# Designing a minibinder against the ribonuclease VapC

The target is VapC, a bacterial ribonuclease from a family best known as the toxins of toxin-antitoxin systems.

The target sequence, which may be a single domain of the protein: MYLVDTNVISEIRKQGRANKGVLGFFHAATRDDIDLYLSVVTVGELRRGVELIRHRGDEPQATRLEKWLNTVLQEFGQNILPVDEEIGQVWGRLRVPQPEHALDKLIAATALIHDLTVVTRNVDDFAGTGARVLNPFQ

The starting design, a minibinder of 63 residues: SMERQEEMLEALKRAPDEDFEAMKRELLEEIEEAIESGGPDTDDVEIFIILLQTHFERKRRRQ

A model of the two together, with the target as the first chain:
Amino acid sequence: MYLVDTNVISEIRKQGRANKGVLGFFHAATRDDIDLYLSVVTVGELRRGVELIRHRGDEPQATRLEKWLNTVLQEFGQNILPVDEEIGQVWGRLRVPQPEHALDKLIAATALIHDLTVVTRNVDDFAGTGARVLNPFQ
Amino acid sequence: SMERQEEMLEALKRAPDEDFEAMKRELLEEIEEAIESGGPDTDDVEIFIILLQTHFERKRRRQ
Repeated sequence: MYLVDTNVISEIRKQGRANKGVLGFFHAATRDDIDLYLSVVTVGELRRGVELIRHRGDEPQATRLEKWLNTVLQEFGQNILPVDEEIGQVWGRLRVPQPEHALDKLIAATALIHDLTVVTRNVDDFAGTGARVLNPFQ
Repeated sequence: SMERQEEMLEALKRAPDEDFEAMKRELLEEIEEAIESGGPDTDDVEIFIILLQTHFERKRRRQ
């Protein structure tokens, strides 16, 4: 089972220009009926992307991205994982002695608690967390 | 094209579960072949994204 990071879920929006490895990942997951999850942190990062475009004044693009985001949220539904106390405790442990990459470590904590593999382009950002990590990009 | 995408989406959404699984298998084979042979074109990926959306929608309804 997989916890999909912002960079992987965003890649699908590129359609015909999407990375072949990312397409292959979603192909294999669909073929094998493997459960996919999002962290609520990833939802926040996707929303941040919409709001950045809106802040820059490109309301038509912000609206298009927001509609896409709403589709993603609807598709994942109950597979959007919240941060609870148990995840918060693991997260605190992961930030000592090295506090950097705090949001990635929160995603790692979510993956550890739920026994998920993190799917991301940025494998190095999860180093030392103990989470399993897969880079589907080719 | 948008017309092809809309037709495919409706067919996938309306199919009985048995027919959907057969369509899914066929479409997955097609996209796998395209990936292996030098990369899928824009239409191939658009159809695959429609399949992804429908697969997860049906899976969510079963939960």

The site on VapC is built from helices and their neighbouring loops. It combines nonpolar side chains, including I12, L23, F26 and L36, with polar ones such as Q15, H27 and T30, and the acidic D33, D35 and E75.

Every structure and every change in binding described here comes from computation, with nothing measured at the bench. At each step, a script makes one or two replacements in the best binder so far, called the reference. The starting design is the first reference, and since it cannot be placed reliably on VapC, its contacts are unknown.

Step 1. I49->S exchanges a branched, nonpolar side chain in the binder's third helix for a small polar one. Predicted affinity stays about level, and the reference stands. The variant has no dependable placement either, so this says little about what the position needs.

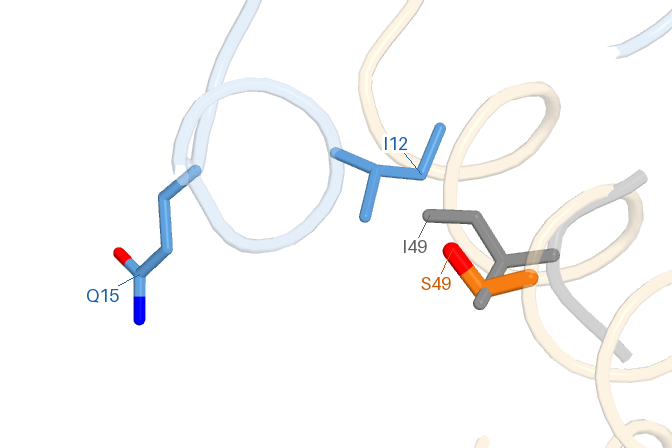
The replacement I49->S near target I12 and Q15, with the old side chain in gray, the new one in orange and target residues in blue. Here and below, any dashes link polar atoms that lie close in one sampled model; the text counts only contacts that most of the models share.

Step 2. L52->H puts a polar ring in place of a leucine on the same helix. Predicted affinity falls, so the leucine stays. There are no trustworthy contacts to consult, but the position may prefer a nonpolar side chain.

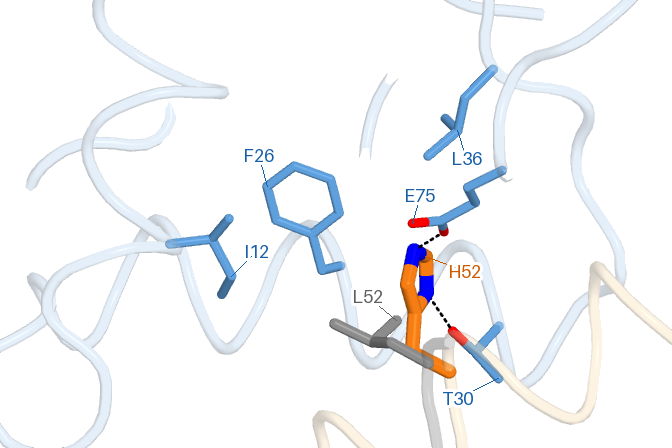
L52->H, shown with target I12, F26, T30, L36 and E75.

Step 3. G38->E gives an acidic side chain to a glycine in the loop before the binder's third helix. The prediction hardly moves, and the replacement is dropped. The binding mode remains uncertain, with no sign that the charge or the reduced flexibility matters.

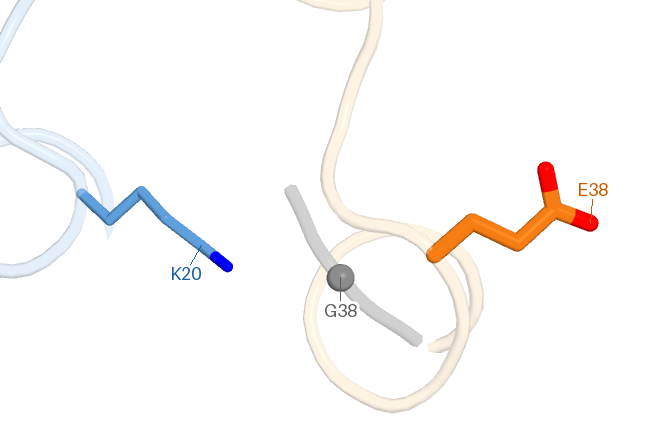
G38->E, shown with target K20.

Step 4. Two large aromatics arrive together, L28->W in the binder's second helix and G39->Y in the following loop. Predicted affinity falls, and neither is kept. Added bulk or a less flexible loop could be responsible, but the effects cannot be separated and the placement is still unclear.

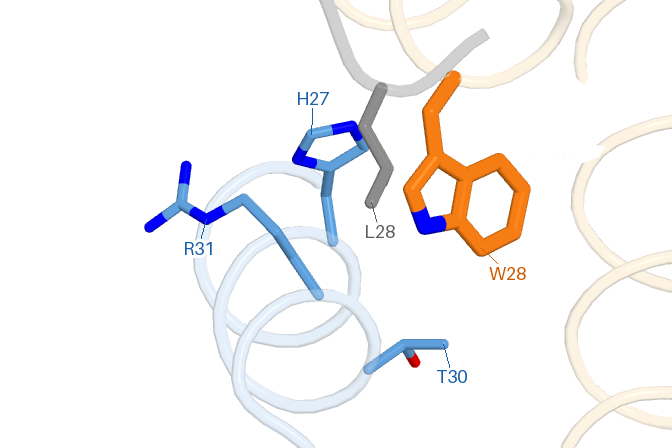
L28->W, shown with target H27, T30 and R31.

Step 5. L52->Q trades the binder's leucine for an uncharged amide. The result is a fall in predicted affinity, again without a reliable complex. Two different polar residues have now done worse than leucine, which strengthens the case for nonpolar character here.

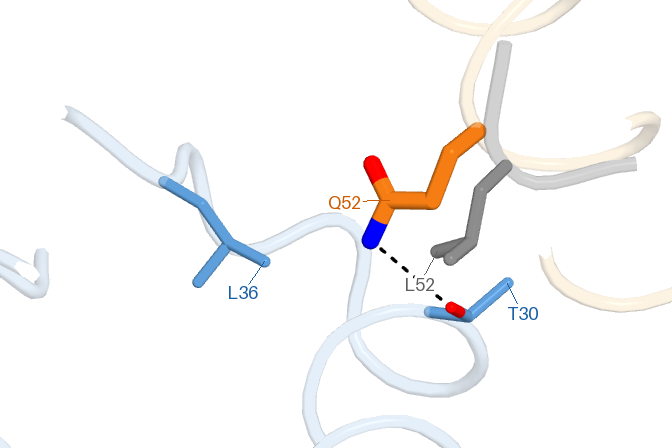
L52->Q with target T30 and L36, the old binder superimposed on the new pose.

Step 6. E46->A trims an acidic side chain in the binder's third helix to a methyl group. Predicted affinity rises, and this design becomes the reference. The binder now has a credible position on VapC, although A46 itself makes no consistent contact. The benefit is probably indirect: alanine favors helices, and it may spare the interface a poorly placed charge.

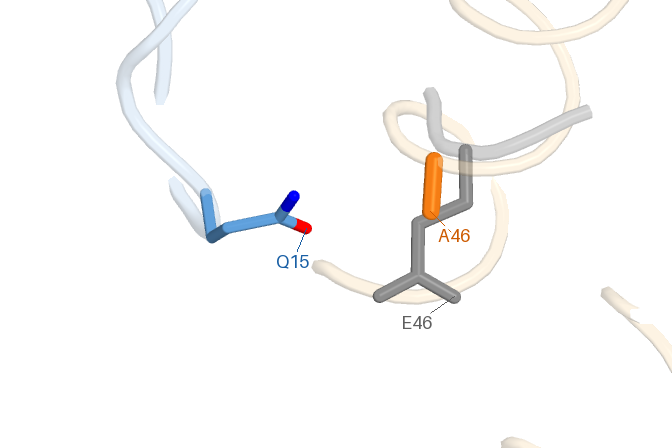
E46->A, shown with target Q15.

Step 7. T42->E replaces a third-helix threonine that only grazes target G16. Predicted affinity is essentially unchanged, and the reference keeps its threonine. The glutamate brushes G16 just as lightly, as might be expected at a tolerant edge of the interface.

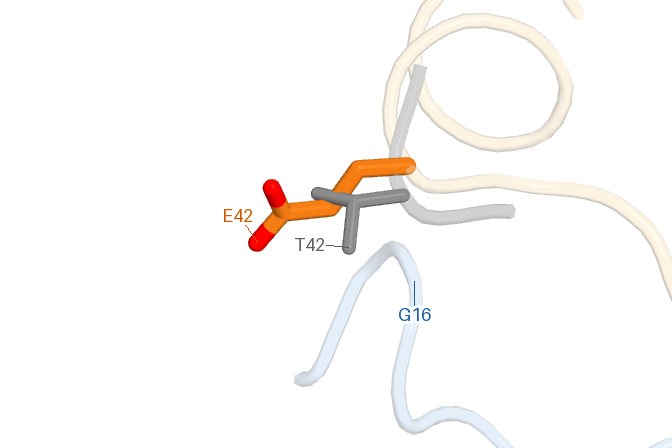
T42->E, shown with target G16.

Step 8. I35->M comes with K59->A. In the reference, binder I35 rests against target L23, while binder K59 forms salt bridges with target D33 and D35, also lying against D33 and hydrogen bonding to its backbone. Predicted affinity falls sharply, and the pair is discarded. The binder no longer has a clear placement. Losing a positive charge beside two aspartates is a plausible cause, though the more flexible methionine may share the blame.

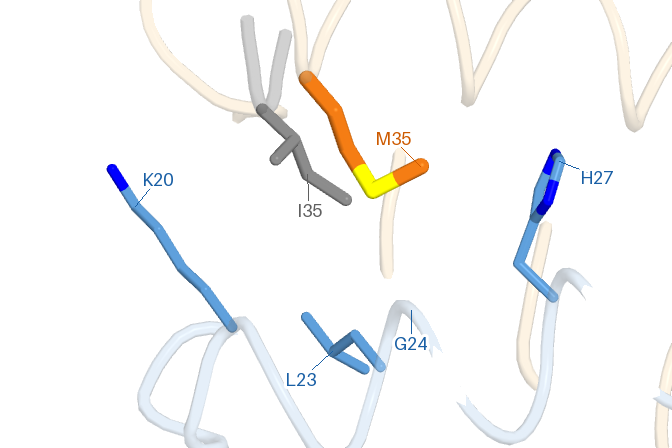
I35->M, shown with target K20, L23, G24 and H27.

Step 9. F48->W enlarges a binder ring that sits against target L23, F26 and H27, and Q53->S shortens a side chain that touches target E75. A steep fall in predicted affinity follows, so the reference stands. The variant cannot be positioned with confidence. Tryptophan may be too bulky, serine may be too short to reach E75, or both.

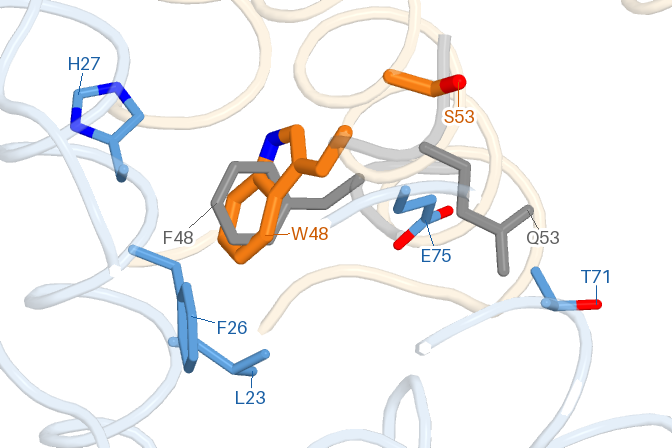
F48->W and Q53->S, shown with target L23, F26, H27, T71 and E75.

Step 10. T42->D is paired with F48->L, changing the residue that skims target G16 and the ring that meets target L23, F26 and H27. Predicted affinity holds about steady, and neither replacement is carried forward. The binder shifts: D42 touches target Q15 and hydrogen bonds to the G16 backbone, while L48 meets target F26, H27 and T30.

Elsewhere, binder K24 gains a salt bridge to target D33 and a hydrogen bond to the T30 backbone. However, binder K24, L52 and H55 lose their packing against T30, and binder E21 comes close to the like-charged D33. Gains and losses appear to cancel.

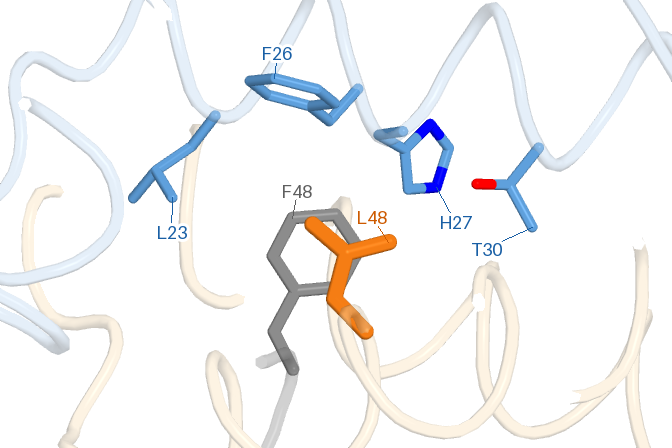
F48->L, shown with target L23, F26, H27 and T30.

Step 11. F56->Y adds a hydroxyl to a third-helix ring that leans on target L36. Predicted affinity rises, giving a new reference with both A46 and Y56. The tyrosine keeps the L36 contact and hydrogen bonds to the target backbone at A29 and I34. Binder Q53 also gains a hydrogen bond to target E75, while binder L52 loses contact with target T30. The likely advantage is that the hydroxyl finds backbone partners without sacrificing the ring's packing.

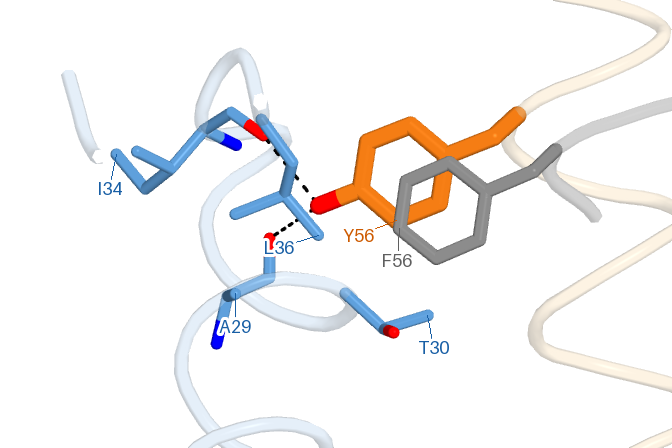
F56->Y, shown with target A29, T30, I34 and L36.

Step 12. T42->E returns, this time with L52->V. Binder T42 lightly touches target Q15 and G16, and binder L52 lies against target F26. Predicted affinity rises sharply, and both replacements join the reference. The contacts barely change, with E42 grazing G16 and V52 still on F26, so they do not explain the gain. Since T42->E alone made little difference earlier, valine is the likelier contributor, perhaps because a smaller nonpolar group lets the helix sit more comfortably.

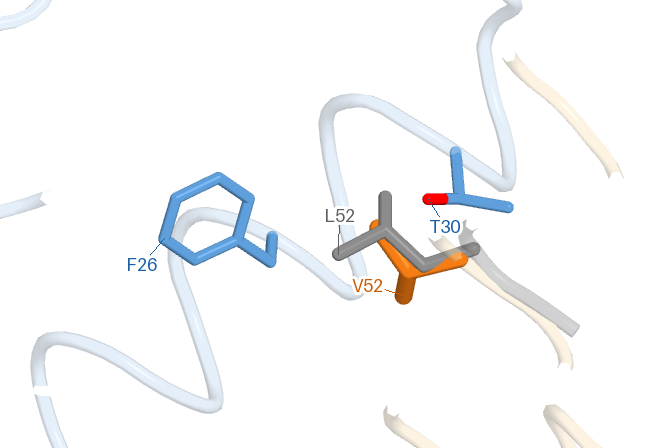
L52->V, shown with target F26 and T30.

Step 13. F48->L is now made alone, removing the ring that contacts target L23, F26 and H27. Predicted affinity falls, and phenylalanine stays. Leucine reaches L23 and H27 but misses F26, and binder K24 loses its hydrogen bond to the target T30 backbone. New contacts from binder I31 to target H27, and from binder K59 to the target D33 backbone, evidently do not compensate. Leucine also covered only part of this patch in step 10, where D42 and the shifted pose may have offset the loss.

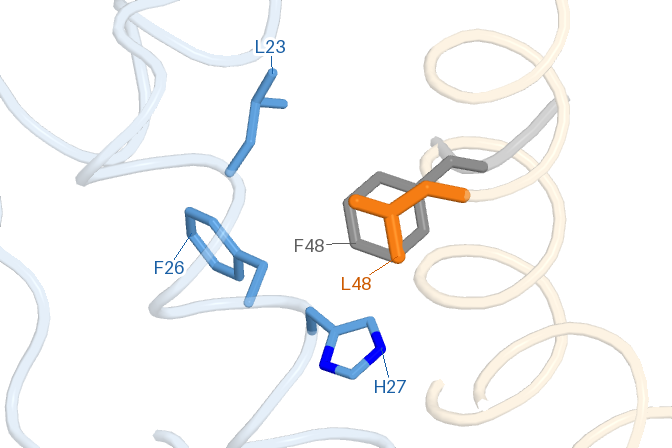
F48->L, shown with target L23, F26 and H27.

Step 14. I31->A shrinks a second-helix residue that makes only glancing contact with target H27. Predicted affinity falls, so isoleucine is retained. Alanine touches H27 just as faintly, leaving no explanation in the contacts. The larger side chain may help support the binder's own helices.

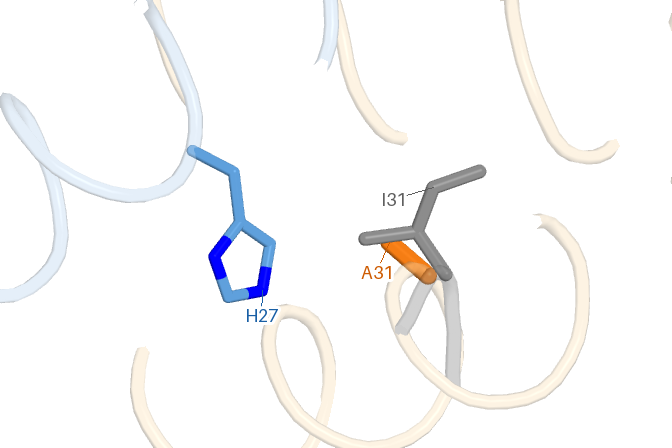
I31->A, shown with target H27.

Step 15. V52->L restores the original leucine where valine meets target F26, leaving binder E42 in place. Predicted affinity falls, and the reference keeps valine. Leucine still contacts F26, and binder I31 even gains packing against target H27, so the difference probably lies in shape. This comparison isolates a benefit from valine, though it does not show that valine accounts for the whole large gain in step 12.

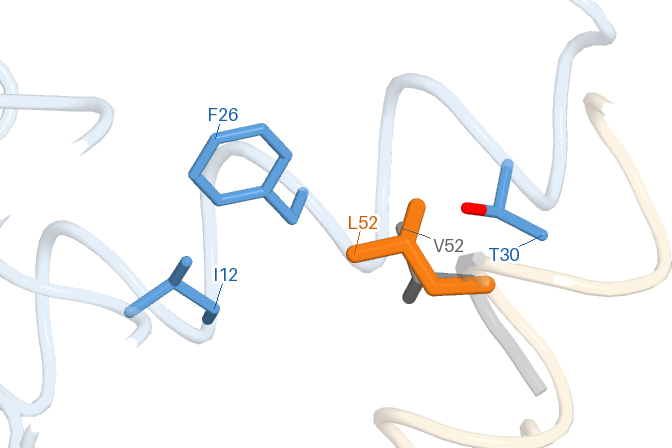
V52->L, shown with target I12, F26 and T30.

Step 16. H55->E replaces a third-helix histidine that nestles against target T30 and D33 and hydrogen bonds to D33. Predicted affinity falls steeply, and the replacement is rejected. No reliable binding mode remains. The probable reason is that glutamate both removes a hydrogen bond donor and brings a negative charge up to the aspartate.

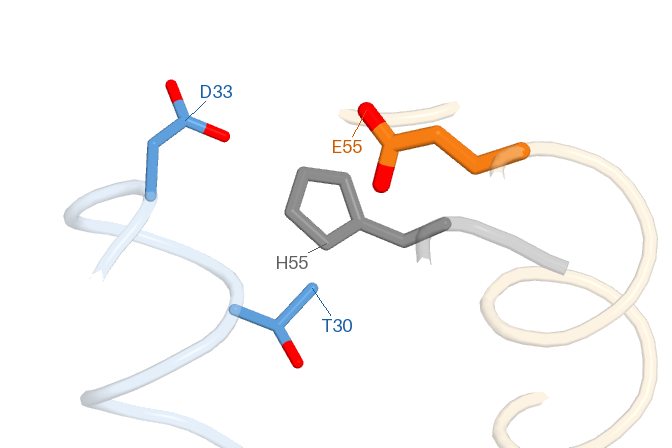
H55->E, shown with target T30 and D33.

The best design is the one from step 12, carrying T42->E, E46->A, L52->V and F56->Y. Its predicted affinity is far above that of the start, and its interface is modelled with confidence.

Its sequence: SMERQEEMLEALKRAPDEDFEAMKRELLEEIEEAIESGGPDEDDVAIFIILVQTHYERKRRRQ

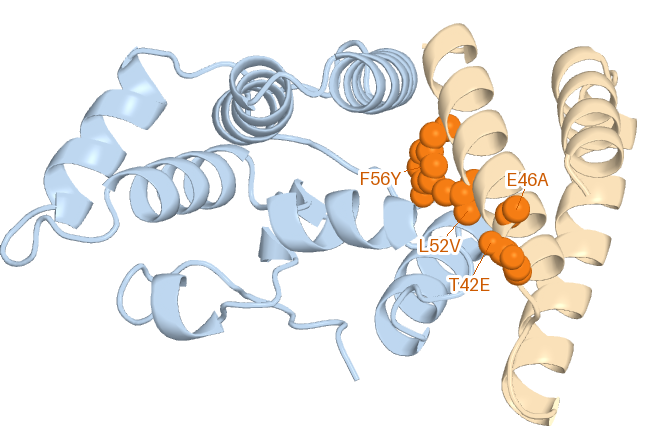
The whole final complex, with the target in pale blue, the binder in pale orange and the side chains that differ from the start as orange spheres.

So what does VapC want from a binder? The predictions favor a helix that presents well-sized nonpolar side chains. Binder V45 covers target Q15, G16 and L23, and binder I49 meets target I12 and Q15. At binder position 48, phenylalanine spans target L23, F26 and H27 more fully than leucine does. At position 52, compact valine is preferred to leucine, and leucine to polar histidine or glutamine. The second helix adds support, with binder K24, L28 and E32 lying along target H27, T30 and R31.

Further along the third helix, the predictions favor hydrogen bond donors and positive charge. Binder Y56 combines packing on target L36 with bonds to the target backbone, while binder H55 partners target D33, and binder K59 pairs with target D33 and D35. Binder Q53 and R60 reach target E75 and the Q74 backbone, respectively.

The predictions argue against glutamate at binder positions 46 and 55, and against cutting I31 down to alanine, even though positions 31 and 46 make little contact. Tryptophan at 28 or 48 and the loss of K59 or Q53 also call for caution, although each was tried only alongside another replacement.